Scientist: The target is the Immunity protein 63 domain-containing protein from Rosistilla oblonga: MVNVDRLARLKILATSLHEAMSRYDFSDSGLNLQHFPSECCHQACKLLTMFLFDHGFTEIEKCVGSRPDDPTGEHLWIIVEGFIVDITAYQFDDTLERAIVASDSSWHTQFHGRKKQFGKEQEPLGQFVSRMKIQYASFYEELKQEASRIATE

The starting nanobody, numbered sequentially along its chain, is: QVKLEESGGGSVQAGGSLRLSCAASGHTYDDYVMGWFRQVPGKEREGVARISWEDGDTWYADSVRDRFTISQDNAKNTVYLQMNSLKLEDTAIYYCTLRPRGTSFRSRRNFVWGQGTQVTVSS

Folding the sequences together gives this model.
């Protein structure tokens, strides 16, 4: 059963964060974000999680996907209240939406996905988010303000 | 720059064991994956095992599953590959790798590669 209001809110927030990240200058961040969405799906998952947590979404899991034909590689996305949220999938196929928010996704079925928690074993999500805000202090608040601005337009 | 210092290779009889080590130094990502690929002469490099730094998630090739174990020492920024029950077909050059977490499954452009360590298994 799909909560339409929650799905729409997730779509707005994920889209807004994607747009903010596409415009942001990460060159001084020390992270592999300068070529977003390429090669940064884990960092994107962390930023999505932080942003969504700040907007009241507390049921968030990491999904680590591998393919049978290249199991040494991986693609990561998040699951929020049962919805798939992925803002980097389009790096592989430019016909995909920039921000996927869906209760099911045929594109994601190509992966053998494993759900993982963020952070250390048994770490509550709020503690993980707090640690990441310290680690990303040089840019996150500015990025969040811009993403929030875009979300209210 | 990230640098990888590999050790632990050598020769062993079939059924024996070896332990590879790979220590990383230099700039590091906030999360990264370390592991090994191997190359048999005349064939493409193939993945052997890898471990993700932050959450300890592992993967093993089917050919080594249950015989090889990858582990990490967070304090030393080092990973180990314990290779048990070695077979003739495990003979290869083993390359340690490091990459940021979330590297594309279709591209290896951000991989850092070690110089390679010879492992030779004889009958």
């Amino acid at each position: 059963m799909v909560n339409v209001d929650r799905l729409a809110r997730l779509k707005i927030l994920a889209t807004s964060l994607h747009e903010a990240m596409s415009r942001y200058d990460f060159s001084d961040s020390g992270l592999n974000l300068q070529h977003f969405p390429s090669e940064c799906c884990h960092q994107a998952c962390k930023l999505l999680t932080m942003f969504l947590f700040d907007h009241g979404f507390t049921e968030i899991e990491k999904c680590v996907g591998s393919r049978p034909d290249d199991p040494t590689g991986e693609h990561l996305w998040i699951i929020v209240e049962g919805f798939i949220v992925d803002i980097t999938a389009y790096q592989f196929d430019d016909t995909l939406e920039r921000a996927i928010v869906a209760s099911d996704s045929s594109w994601h079925t190509q992966f053998h996905g494993r759900k993982k928690q963020f952070g250390k074993e048994q770490e509550p999500l709020g503690q993980f988010v707090s640690r990441m805000k310290i680690q990303y202090a040089s840019f996150y608040e500015e990025l969040k303000q811009e993403a929030s601005r875009i979300a209210t337009e | 720059q990230v640098k990888l210092e590999e050790s632990g290779g050598g020769s062993v009889q079939a059924g024996g064991s070896l332990r590879l080590s790979c220590a990383a130094s230099g700039h590091t990502y906030d999360d990264y994956v370390m592991g090994w690929f191997r190359q048999v002469p005349g064939k493409e490099r193939e993945g052997v095992a890898r471990i993700s730094w932050e959450d300890g998630d592992t993967w093993y090739a089917d050919s080594v599953r249950d015989r090889f174990t990858i582990s990490q020492d967070n304090a030393k920024n080092t990973v180990y590959l314990q290779m048990n029950s070695l077979k003739l077909e495990d003979t290869a050059i083993y390359y340690c790798t490091l990459r940021p977490r979330g590297t594309s499954f279709r591209s290896r452009r951000n991989f850092v590669w070690g110089q390679g360590t010879q492992v030779t298994v004889s009958s």

Colleague: All the structures and binding effects here come from computation rather than measurement.

Scientist: Tell me whether D57K, in the nanobody's CDR2, affects binding.

Colleague: It seems to: predicted binding weakens. D57 forms salt bridges with the target's R114 and K116, and lysine would probably be repelled there. The mutant has no reliable pose.

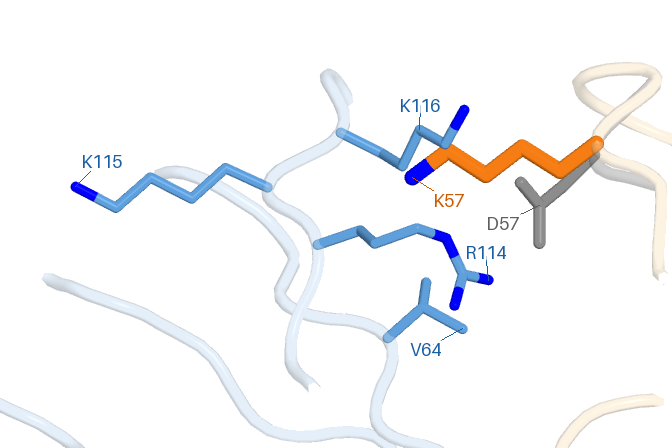
D57K laid onto the parent's pose near target R114 and K116, with old side chains gray, new ones orange and target residues blue. Here and below, any dashes link polar atoms that lie close in one sampled model; the text counts only contacts that most of the models share.

Scientist: Tell me plainly whether F105H, in CDR3, helps or harms.

Colleague: Neither, really, in the prediction. F105 rests against target R67, G73, F92 and F111, whereas histidine hydrogen-bonds to target D70 and T72. Polar contacts may offset the lost packing. The parent stays.

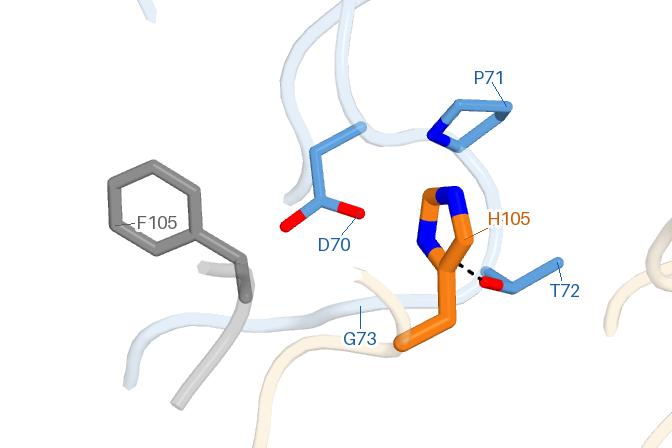
F105H near target D70 and T72, with the parent laid onto the new pose.

Scientist: How would D57S change the interaction?

Colleague: It is expected to weaken it, and again no dependable pose emerges. Serine adds no positive charge, so losing the salt bridges to target R114 and K116 seems costly in itself. We keep D57.

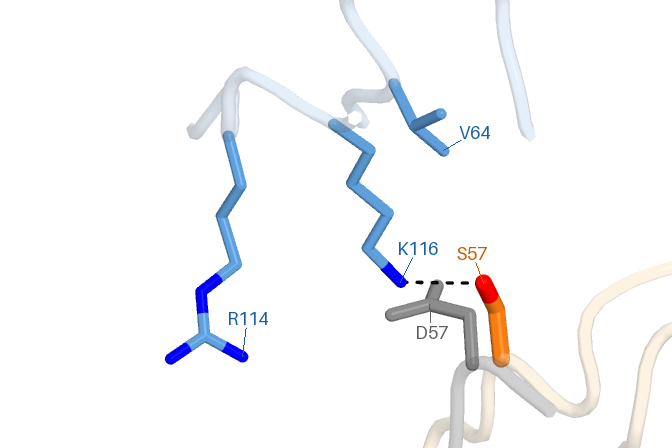
D57S near target R114 and K116.

Scientist: What do R101K and S107L, both in CDR3, do to affinity?

Colleague: They lower predicted affinity. R101 lies against target H42 and pairs with E74, while S107 only brushes target E39. Keeping the charge at 101 isn't enough, but with two mutations and no trustworthy pose, I can't assign blame.

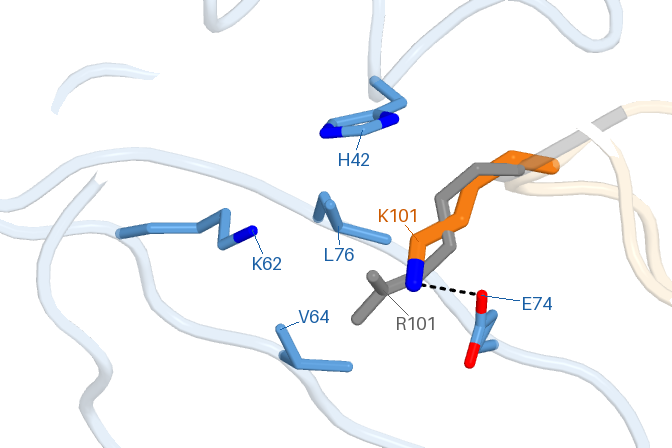
R101K near target H42, K62 and E74.

Scientist: Does R101Y affect binding?

Colleague: It seems to: predicted binding improves, and this becomes the parent. Arginine sits near the target's like-charged K62. Tyrosine removes that likely repulsion and extends the packing from target H42 and E74 to the greasy V64 and L76. The nanobody's R99 picks up a salt bridge to E74.

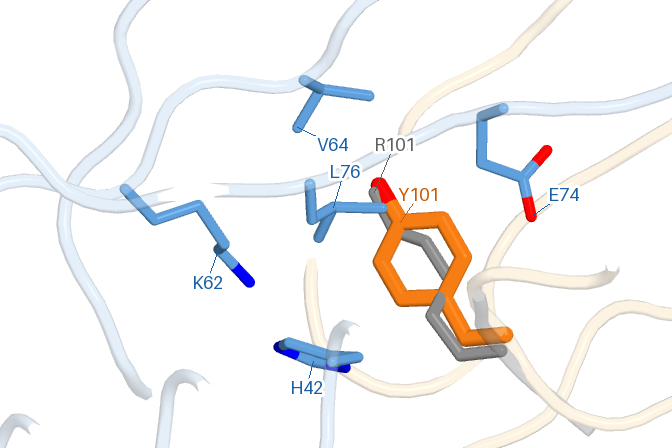
R101Y among target H42, K62, V64, E74 and L76.

Scientist: Do T103S and F111Y, in CDR3, help or harm?

Colleague: They help, by prediction, and both are carried forward. The contacts don't explain why. Position 103 only grazes the target before and after, and the nanobody's Y111 adds just a faint touch on target T72.

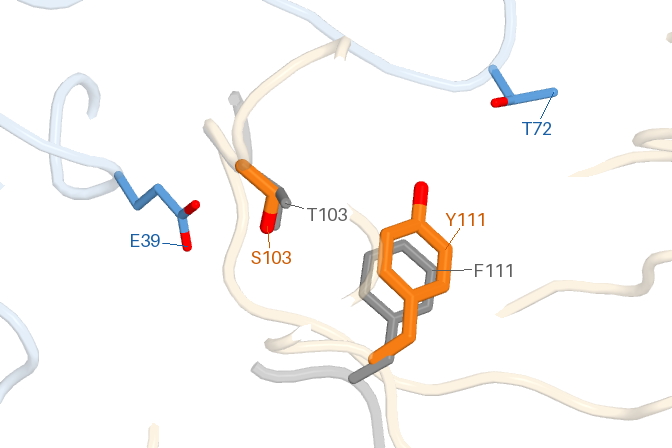
T103S and F111Y near target E39 and T72.

Scientist: How would R50A, in CDR2, change the interaction?

Colleague: It would weaken it, as modelled. Alanine gives up the salt bridge to target E74, and the nanobody's D57 loses its links to target R114 and K116. R50 may help position the neighboring contacts, so it stays.

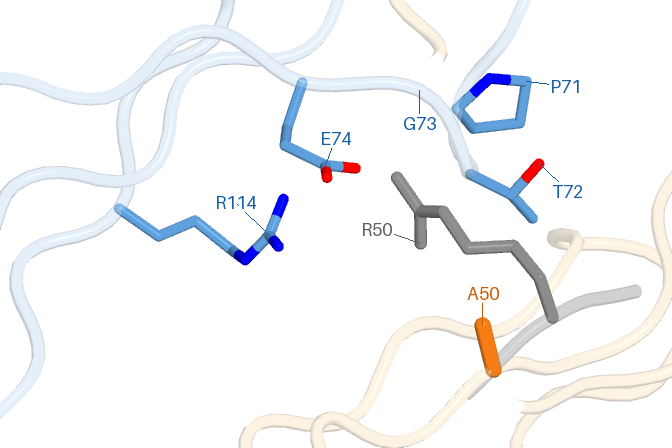
R50A near target E74 and R114.

Scientist: What does R50K, with V33S in CDR1, do to affinity?

Colleague: The pair lowers computed affinity. K50 keeps the salt bridge to target E74, but S33 loses valine's light touch there, and the nanobody's Y101 and G102 also let go of E74. That bridge alone seems insufficient, though either mutation could be responsible.

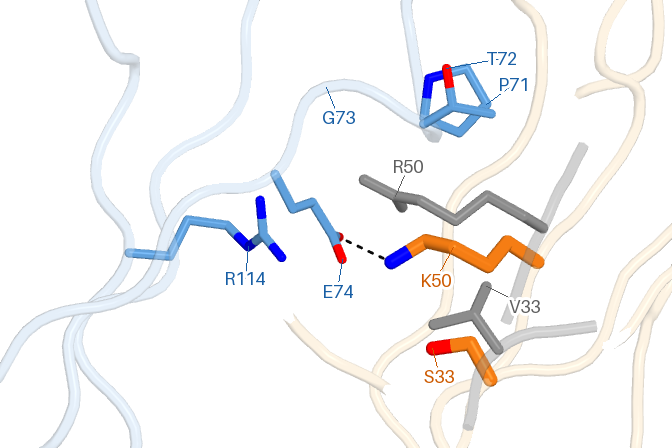
R50K and V33S near target T72, E74 and R114.

Scientist: Tell me whether R109F, in CDR3, affects binding.

Colleague: It doesn't appear to, in the prediction. R109's salt bridge to target E39 disappears, as does the hydrogen bond from neighboring N110, and phenylalanine finds no lasting partner. Those links seem dispensable in this parent, which stays unchanged.

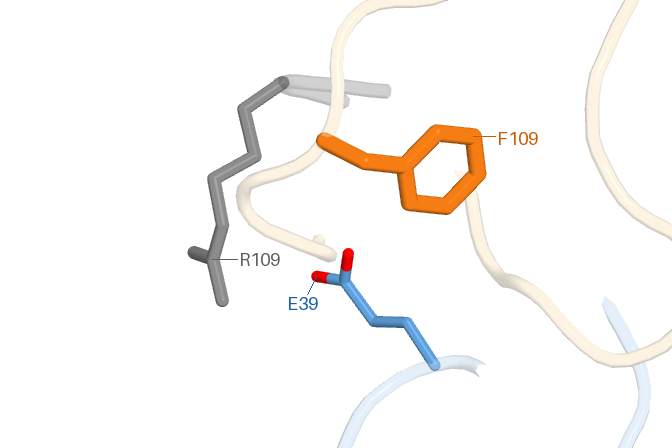
R109F near target E39.

Scientist: Do F105G and R106K together help or harm?

Colleague: They help greatly, by prediction, giving a new parent. Glycine surrenders F105's broad packing, including target S66, R67 and H75, and position 106 makes only glancing contact either way. Elsewhere, the nanobody's E54 and D55 gain salt bridges to target K62 and K116, and P100 settles against target N32, although R50 loses its bridge to E74. Perhaps a more flexible loop lets the nanobody seat better, but neither mutation can be credited alone.

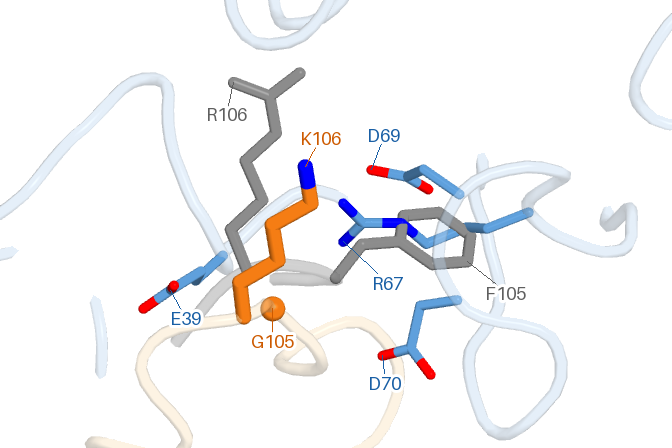
F105G and R106K near target E39, R67, D69 and D70, with the parent laid onto the new pose.

Scientist: How would D55V in CDR2 and G102F in CDR3 change the interaction?

Colleague: They are expected to weaken it sharply, leaving no credible pose. Valine cannot replace D55's salt bridge to target K116. G102's backbone hydrogen-bonds to target C40, C41 and E74, an approach probably too close for a phenyl ring. Either could do the damage.

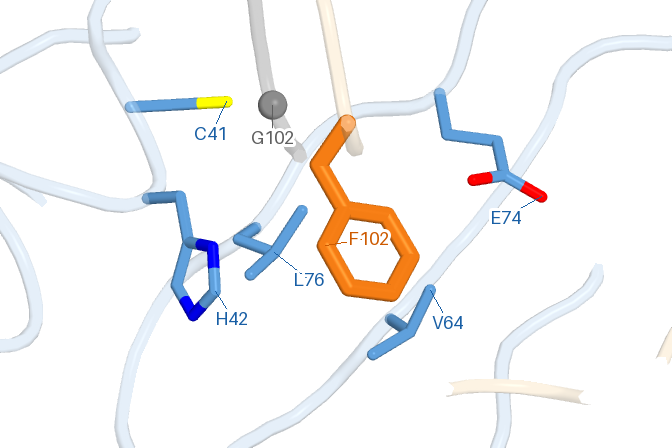
G102F near target C41, H42 and E74.

Scientist: What do S103R and N110K, in CDR3, do to affinity?

Colleague: Predicted affinity falls steeply. R103 gains a backbone bond to target E74, and K110 trades asparagine's bond to target E39's backbone for one to H35. But the pose shifts, and the nanobody's E54 and D55 lose their salt bridges, which may outweigh those gains.

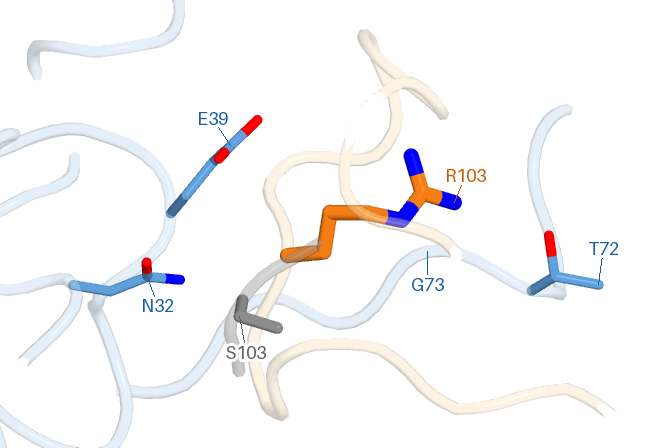
S103R near target N32, E39, T72 and G73.

Scientist: Does D31V in CDR1, together with N110Y, affect binding?

Colleague: It seems to: modelled binding weakens. V31 still lies against target H42 but cannot pair with K46 as aspartate does. Y110 leans on target N32 and E39 instead of hydrogen-bonding. Both exchange a polar link for packing, and their effects can't be separated.

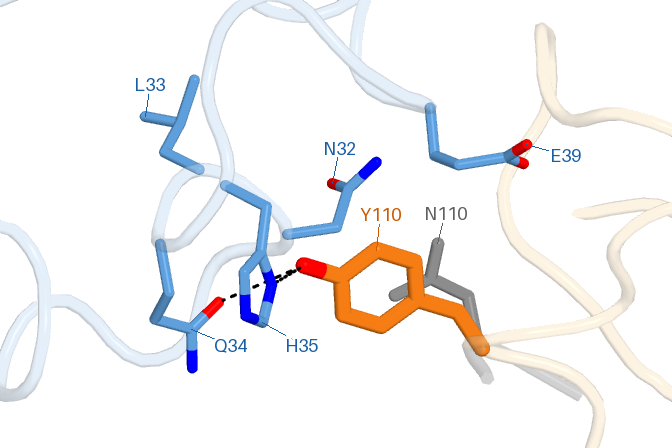
N110Y near target N32, H35 and E39.

Scientist: Tell me plainly whether D55G helps or harms.

Colleague: It harms predicted binding severely. Glycine loses both the packing and the salt bridge with target K116, and the nanobody's W59 and G102 lose bonds to the backbone of target P71 and C41. This single mutation suggests that D55 steadies the wider interface.

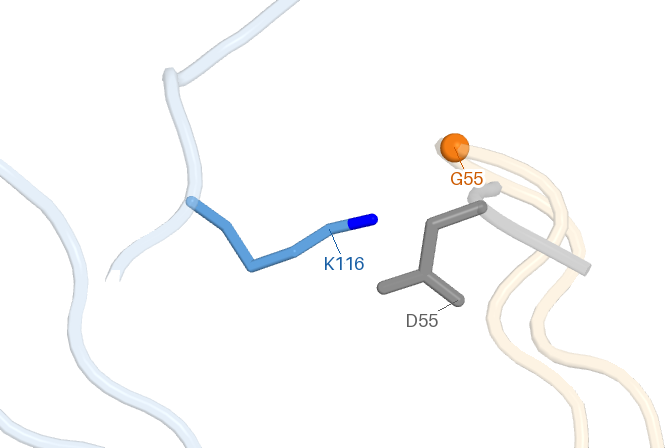
D55G near target K116.

Scientist: How would P100I and Y101N, in CDR3, change the interaction?

Colleague: They would weaken it greatly, by prediction, with no convincing pose. P100 touches target N32 and probably stiffens the loop, while asparagine is likely too small and polar to cover target H42, E74 and L76 as Y101 does. Both may contribute.

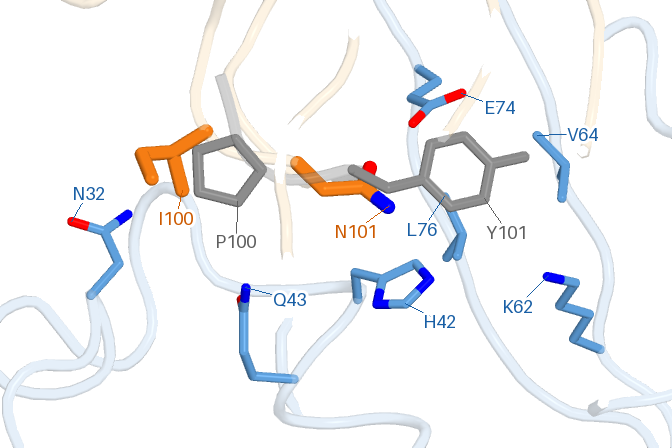
P100I and Y101N near target N32, H42, E74 and L76.

Scientist: What do R50N and W59H, in CDR2, do to affinity?

Colleague: They lower computed affinity by a wide margin. N50 keeps arginine's bond to target T72's backbone. W59 packs against target P71 and T72 and bonds to P71's backbone, whereas histidine only skims the surface, and the pose moves. I suspect the smaller ring, but it isn't isolated.

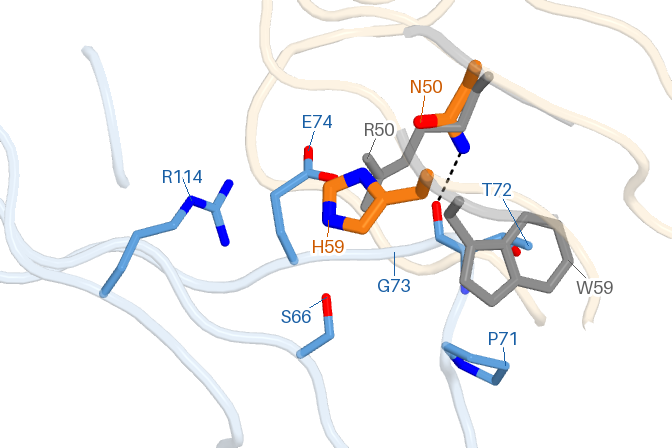
R50N and W59H near target P71, T72 and E74.

Scientist: Tell me whether Y101W affects binding.

Colleague: It seems to: predicted binding weakens drastically. Tryptophan keeps tyrosine's partners, adds target K62 and V64, and hydrogen-bonds to E74. Yet the nanobody's E54 and D55 lose their bridges to K62 and K116, and R50 loses its bond to target T72. The larger ring probably pushes CDR2 out of place.

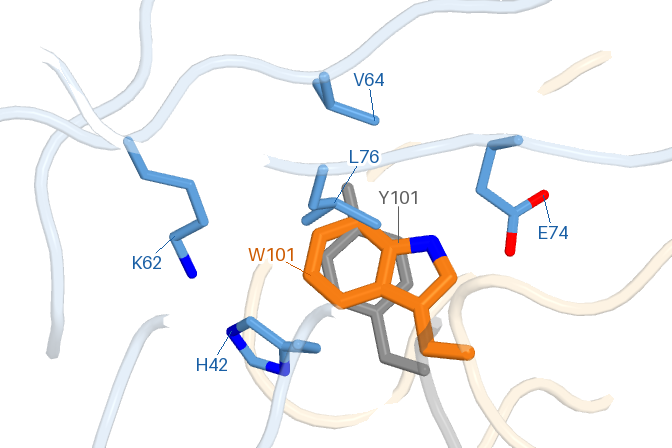
Y101W among target H42, K62, V64, E74 and L76.

Scientist: Which design comes out best overall?

Colleague: The one carrying R101Y, T103S, F111Y, F105G and R106K. It is predicted to bind far better than the start, with a confidently modelled interface.

Its sequence is: QVKLEESGGGSVQAGGSLRLSCAASGHTYDDYVMGWFRQVPGKEREGVARISWEDGDTWYADSVRDRFTISQDNAKNTVYLQMNSLKLEDTAIYYCTLRPYGSSGKSRRNYVWGQGTQVTVSS

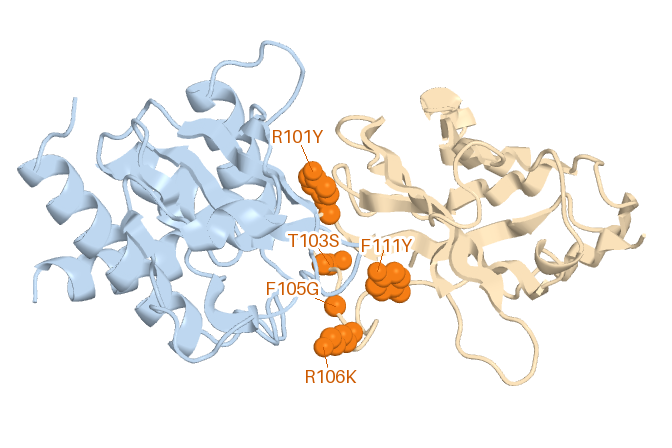
The final complex, with the target pale blue, the nanobody pale orange and side chains that differ from the start as orange spheres.

Scientist: So what does this target want from a binder?

Colleague: The predictions favor acids facing its basic residues, above all nanobody D55 and D57 against target K116 and R114. D31 and E54 add bridges to target K46 and K62. They favor tyrosine at 101, over target H42, E74 and L76, and keeping R50 and W59 beside the target's P71–T72 loop.

In CDR3, the favored design has R99 pairing with target E74 and small residues from 102 through 105, with G102 and S104 hydrogen-bonding closely to the target. R108 and R109 meet target D70 and E39, though R109 looks replaceable in an earlier parent.

The predictions argue against removing the acids at 55 and 57, shrinking 50 to alanine or enlarging 101 to tryptophan. Less certainly, since those mutations come in pairs, they discourage bulk at 102 or 103 and replacing D31, W59, P100 or N110. Extra contacts at one position seem a poor trade when they cost the CDR2 salt bridges.